# Binding the exposed strands of a DUF2188 domain

The surface covered on this DUF2188 domain-containing protein from Xanthomonadales is a set of exposed β-strands, where valines and a tryptophan lie among polar side chains and loops. An 88-residue minibinder meets it mainly with four strands of its own.

Target sequence: MSPLPFKQGGSIVVVFDIPFESVGPGLWLLQKNEFEVGEFCSRDDALECAINEARRIEAANAASDIVLNIEGNDGVWRAFDTSIKPYASRVQHA

Starting binder: NELKEENSGNLLNLIVEVEGVTREEIYELIDLVGDELEKEGIDVLAKPYPKSNGKYELRVFVPLRRLTPEAVERAKEITRRKVKEFLQ

Predicted structure:
């Protein structure tokens, strides 16, 4: 007998949305599920944050099911798992 | 309104393009789909993704690791049915 919703015992679904366009000059918004969770100066920063946060969630709860949903310049949203590389690791050349 | 499927790791993404609806209406549809799935014990995340000129993609993210194949098929059928009913 439990008054709790049927979300117990299942995986936790987490969707990060990284839009292509800013909402204003230098302002990209990151959503996690239905909530805005961050403001960033660039799309790459929003993506890096989403990847890092997704990996932290995955490490903390292996039952989590996580997707990074990224809007391309063609307006098409594409889903990626947590293996996508952070921007910071791609730009370190020296 | 054809239901498309896309796998992303442990999630099945059910994708339906919906035309001729307002923002308020797409959120109402999402609530209807989510409520029906919850009654079946199918815990999903459903979100709208805007496209041009009043079109939306409705995406339902279905966690595969905890669901039987039968429950996954029910999720697809429920999604198709609720979208069809809403657009009548």
């Amino acid at each position: 007998m439990s008054p709790l919703p049927f979300k117990q015992g299942g995986s936790i679904v987490v969707v990060f949305d990284i839009p292509f366009e800013s909402v204003g000059p230098g302002l990209w918004l990151l959503q996690k599920n239905e909530f805005e969770v961050g403001e960033f100066c660039s799309r790459d920063d929003a993506l890096e944050c989403a990847i890092n946060e997704a990996r932290r969630i995955e490490a903390a709860n292996a039952a989590s099911d996580i997707v990074l949903n990224i809007e391309g310049n063609d307006g098409v949203w594409r889903a990626f798992d947590t293996s996508i590389k952070p921007y910071a690791s791609r730009v370190q050349h020296a | 309104n054809e239901l498309k499927e896309e796998n992303s790791g442990n999630l099945l993404n059910l994708i339906v393009e919906v035309e001729g609806v307002t923002r308020e209406e797409i959120y109402e549809l999402i609530d209807l789909v989510g409520d029906e799935l919850e009654k079946e014990g199918i815990d999903v995340l459903a979100k709208p993704y805007p496209k041009s000129n009043g079109k939306y993609e409705l995406r339902v993210f279905v966690p595969l690791r905890r669901l039987t194949p039968e429950a996954v098929e029910r999720a697809k059928e429920i999604t198709r049915r609720k979208v069809k009913e809403f657009l009548q």

All structures and outcomes here come from computation, and none from an assay. Each step mutates the parent sequence, meaning the best design so far, and is compared with it. Mutations are always in the binder, and the target's residues are identified as such.

## The acidic edge and the valine patch

The first step combines D43A and R65K, and the modelled interaction gets much weaker. In the parent, loop residue D43 only grazes the target, whereas R65, in another loop, forms a salt bridge with target D65 and hydrogen bonds to the backbone of target A62, A63 and S64. Lysine keeps the charge but lacks arginine's broad array of donors. That may matter, although the variant has no reliable binding pose to inspect.

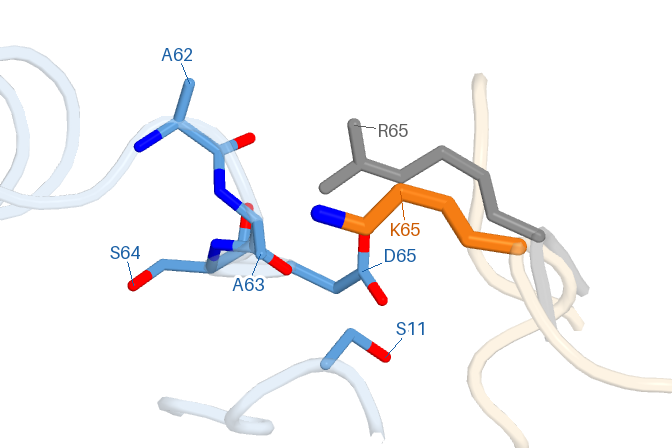
R65K overlaid on the parent's pose near target A62, A63, S64 and D65, with the old side chain gray, the new one orange and target residues blue. Dashes in these pictures mark polar contacts in a single prediction; the text goes by what most predictions agree on, which may be fewer bonds.

L11P with E38V is predicted to impair binding. L11, on the second strand, rests against target V13, D65 and V67, while helical E38 makes no lasting contact. The variant cannot be placed with confidence. Proline removes a backbone hydrogen-bond donor and could distort the strand, though E38V may also contribute.

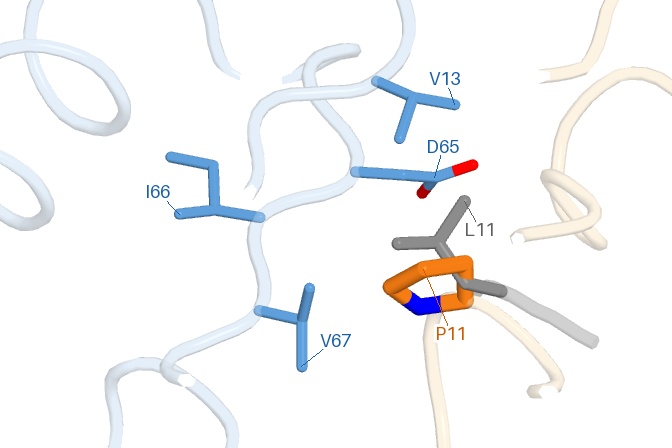
L11P beside target V13, D65 and V67.

Next come Y49P and R65K, which sharply weaken the modelled interaction and leave the pose uncertain. Y49, on the third strand, normally lies against target D17, N69 and W77 and hydrogen bonds to the first two. Proline offers neither its ring nor its hydroxyl, and the arginine at the acidic edge is again missing, so either loss could be responsible.

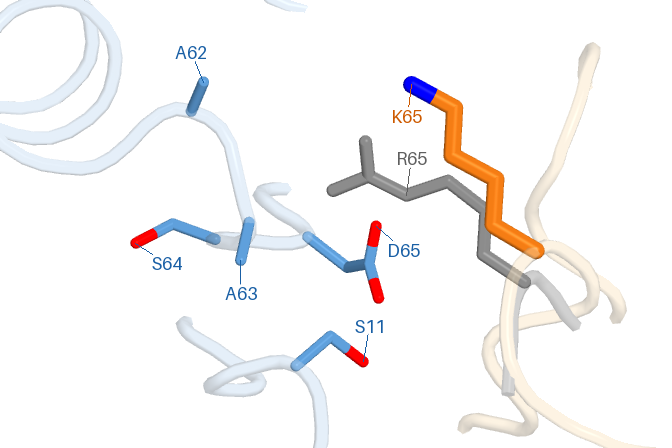
R65K overlaid on the parent's pose near target A62, A63, S64 and D65.

Predicted binding also suffers with N13D and F61R. N13, on the second strand, just brushes target A79, and F61, on the fourth, covers target V15 and V67. No dependable pose emerges. Placing a charge against two valines is a plausible cost, but it cannot be separated from the new aspartate.

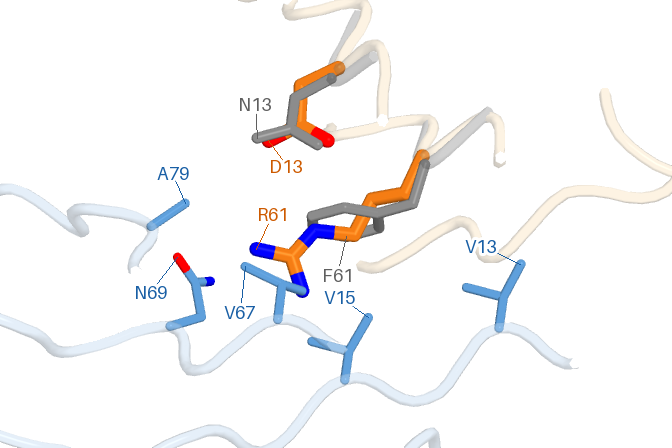
F61R and N13D overlaid on the parent's pose near target V15, V67 and A79.

With F61Y and R65E, the modelled interaction gets weaker, again without a settled pose. Tyrosine keeps the ring but brings a hydroxyl toward the valines. Glutamate reverses the charge facing target D65 and cannot donate arginine's hydrogen bonds, which suggests repulsion where there was attraction.

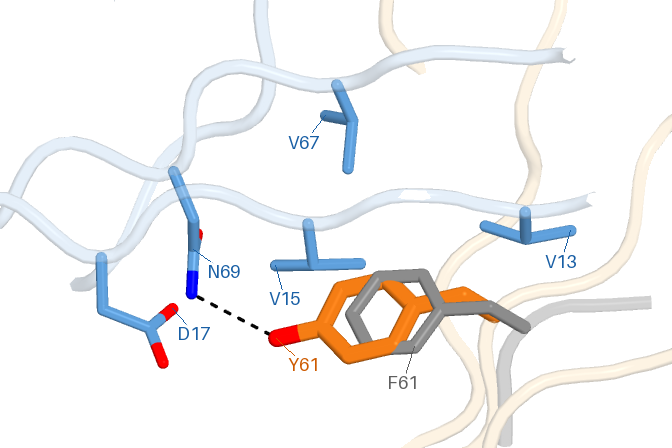
F61Y beside target V15, V67 and N69.

L11V together with R59Q is predicted to improve binding. The shorter V11 keeps target D65 and V67 but lets go of V13. On the fourth strand, R59 lay against target W77 and hydrogen bonded to its backbone; Q59 bonds to target N69 instead. Along the binder's first strand, E6 gains a hydrogen bond to the backbone of target A79 and S8 reaches target F80, while binder K47 loses some contacts. Valine's preference for strands and glutamine's pairing with another amide may both help. The pair enters the parent sequence.

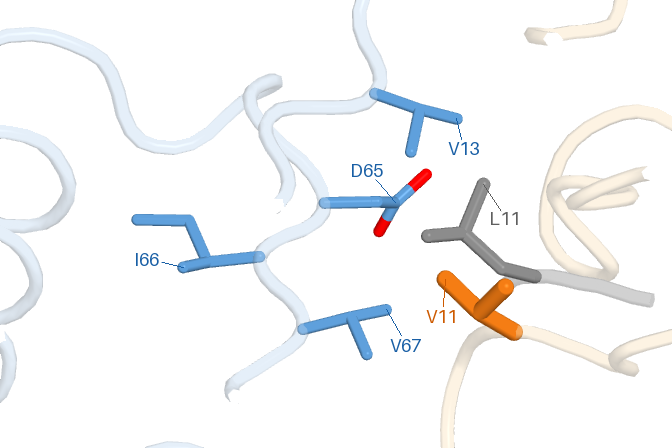
L11V beside target V13, D65 and V67.

Introducing E6K and V11I makes the modelled interaction weaker. E6 lies along target R78 and A79 and bonds to the A79 backbone, whereas K6 holds no stable contact, perhaps because lysine is unwelcome beside arginine. I11 regains target V13, but binder S8 slips off target F80. The extra hydrophobic contact does not rescue the pair.

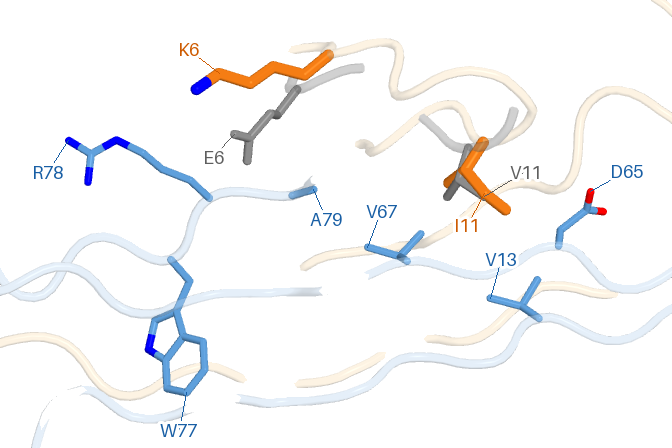
V11I and E6K near target V13, D65, V67, R78 and A79.

A large drop in predicted binding follows V11K and F61L. Both parent residues touch target V67, and F61 now spans target V13 and V15 as well. With no trustworthy pose, the explanation is tentative: lysine could pair with target D65 but brings charge to a nonpolar patch, and leucine covers less of that patch than phenylalanine.

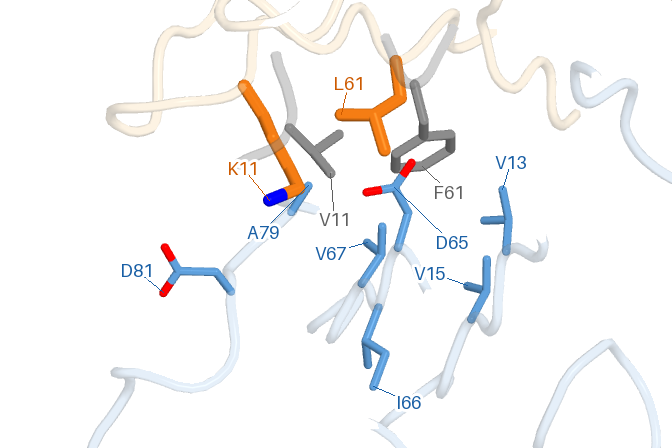
F61L and V11K near target V13, V15, D65 and V67.

Q59S and P63Y likewise make the modelled interaction far weaker and its geometry uncertain. Serine is probably too short to reproduce the hydrogen bond from Q59 to target N69. P63, on the fourth strand, sits against target V13, where tyrosine would add bulk and remove proline's backbone restraint.

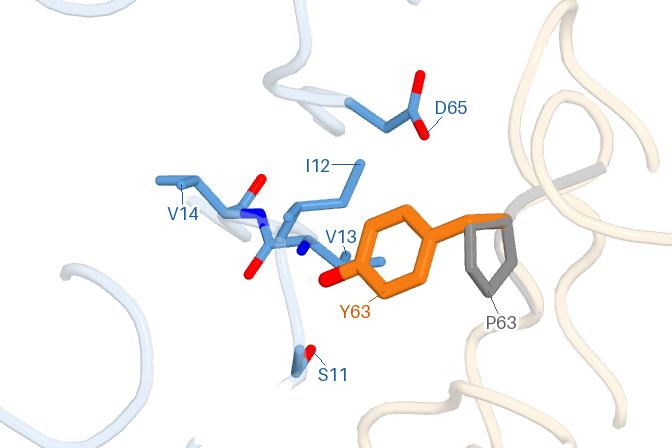
P63Y overlaid on the parent's pose near target S11, V13 and D65.

## The polar rim and the first strand

The modelled interaction gets stronger with L45Y and E57G. On the third strand, L45 touches target V13 and V15. Y45 keeps both, extends to target N33, and hydrogen bonds to the N33 backbone and to target E34. A ring with a polar tip seems well suited to this border between valines and polar rim. On the fourth strand, glycine gives up only a faint contact between E57 and target W77. The binder also shifts: its P50 meets target W77 and its K47 meets target E34, while its Y49 leaves target D17. Credit cannot be divided, and both mutations are kept.

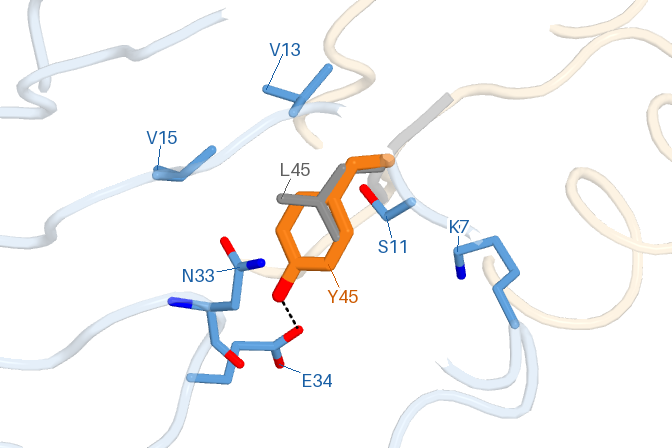
L45Y beside target V13, V15, N33 and E34.

S8A and R66I are predicted to improve binding further. Like serine, A8 lies against target A79 and F80, but it also touches target V67, and shedding a hydroxyl plausibly suits these nonpolar neighbours. In the loop, R66 touched target I12 and bonded to the backbone of target A63, whereas I66 rests on target S11. That exchange offers no obvious explanation for the gain. Both mutations are carried forward.

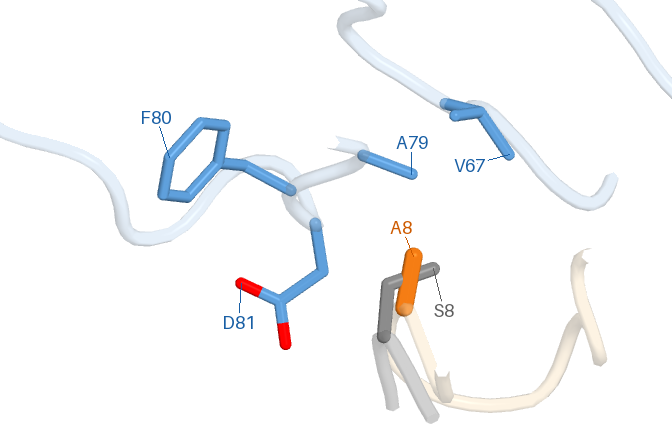
S8A beside target V67, A79 and F80.

Pairing N13Y with Y45Q greatly impairs predicted binding. N13 touches only target A79; Y13 adds target R78 and a hydrogen bond to the W77 backbone, but binder E6 loses its hold on that same stretch. Q45 bonds to target N33 while surrendering tyrosine's contacts with target V15 and E34. The new contacts appear to come at the expense of more useful ones.

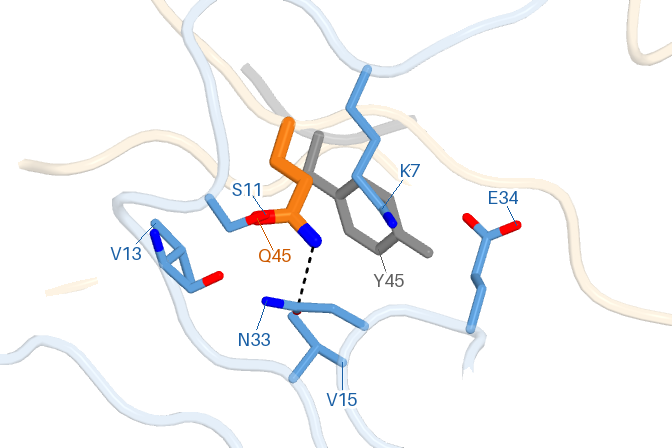
Y45Q beside target V15, N33 and E34.

D43N with Y45E yields a weaker modelled interaction. Position 43 remains marginal, now grazing target I12. E45 touches target V13 and bonds to N33, but loses V15 and E34, and binder A8 leaves target V67. As with glutamine, a polar group without the ring seems a poor replacement, and this one also puts negative charge near target E34.

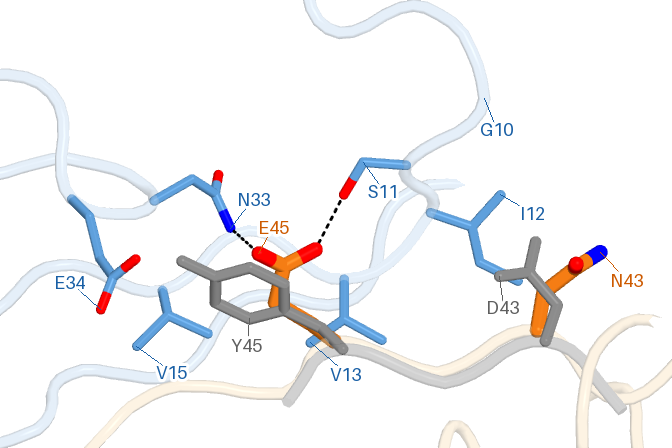
Y45E and D43N near target I12, V13, V15, N33 and E34.

## Packing around the central valines

V11F and I66V are predicted to impair binding severely. In the current parent, V11 touches target V13, D65 and V67. F11 trades V13 for target I66, and binder V66 no longer reaches target S11. The pose moves, with binder E6 losing target A79 and A8 losing target V67, despite a new salt bridge from binder K47 to target E34. The larger ring may be pushing the partners out of alignment.

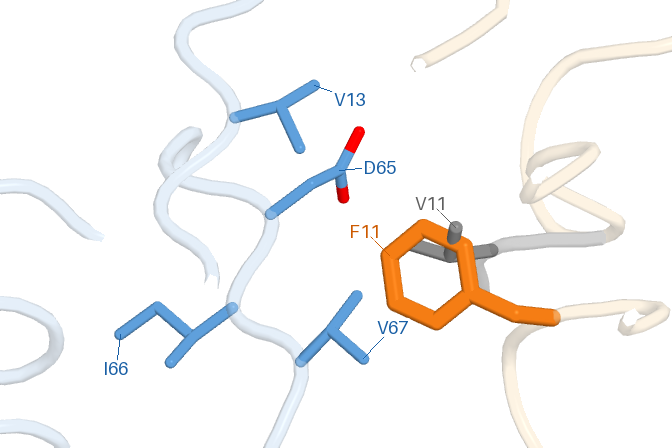
V11F beside target V13, D65, I66 and V67.

For Y49L and P63Y, the modelled interaction is much weaker and no clear pose is found. Leucine removes the aromatic ring that meets target W77, and tyrosine again replaces the compact proline against target V13. P63Y has accompanied a large loss both times, but never acts alone.

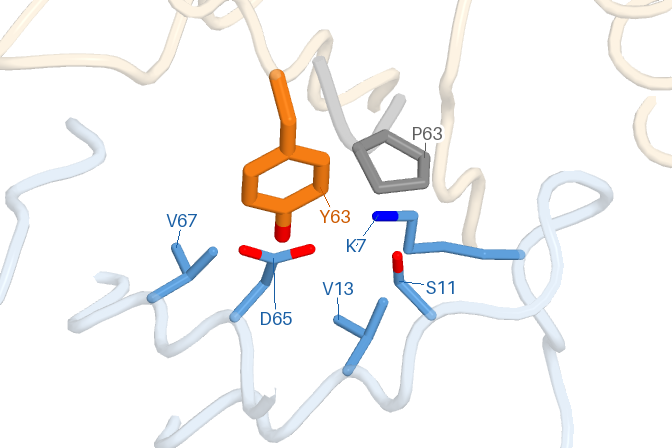
P63Y near target S11, V13 and D65.

A8I combined with R65A causes a steep fall in predicted binding. I8 keeps target A79 and F80 but trades V67 for D81, and binder E6 detaches from target R78 and A79, which suggests crowding. A65 loses both arginine's salt bridge to target D65 and its hydrogen bond to the A62 backbone.

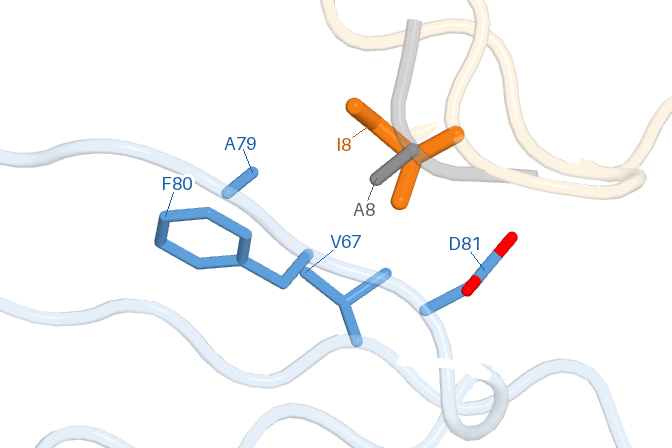
A8I beside target V67, A79, F80 and D81.

## The interface as a whole

The best design carries L11V, R59Q, L45Y, E57G, S8A and R66I. It is predicted to bind far better than the starting sequence, with a confidently modelled interface.

Final binder: NELKEENAGNVLNLIVEVEGVTREEIYELIDLVGDELEKEGIDVYAKPYPKSNGKYGLQVFVPLRILTPEAVERAKEITRRKVKEFLQ

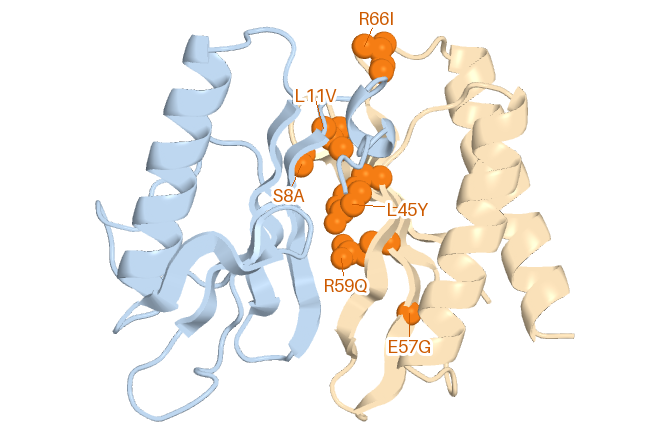
The final complex, with the target pale blue, the binder pale orange and side chains that differ from the start as orange spheres.

Because every step changes two residues, preferences at single positions remain inferences. The predictions favor nonpolar cover for target V13, V15 and V67, supplied by phenylalanine at binder position 61 and compact valine and proline at 11 and 63. They also favor a small residue at 8, where alanine fits against target V67, A79 and F80 while binder E6 stays along R78 and A79.

Around this core, the preferred side chains match their local partners. Tyrosine at binder position 45 spans target V15 and the polar N33 and E34. Tyrosine at 49 and proline at 50 meet target W77, glutamine at 59 bonds to target N69, and lysine at 47 pairs with target D17. Arginine at 65 engages target D65 and the nearby backbone, and every variant that replaces it fares worse.

The predictions argue against charge on the valine patch, extra bulk at binder positions 8, 11, 13 or 63, proline at 11 or 49, and loss of the aromatic rings at 45, 49 or 61. They also discourage like charges facing target D65, E34 or R78.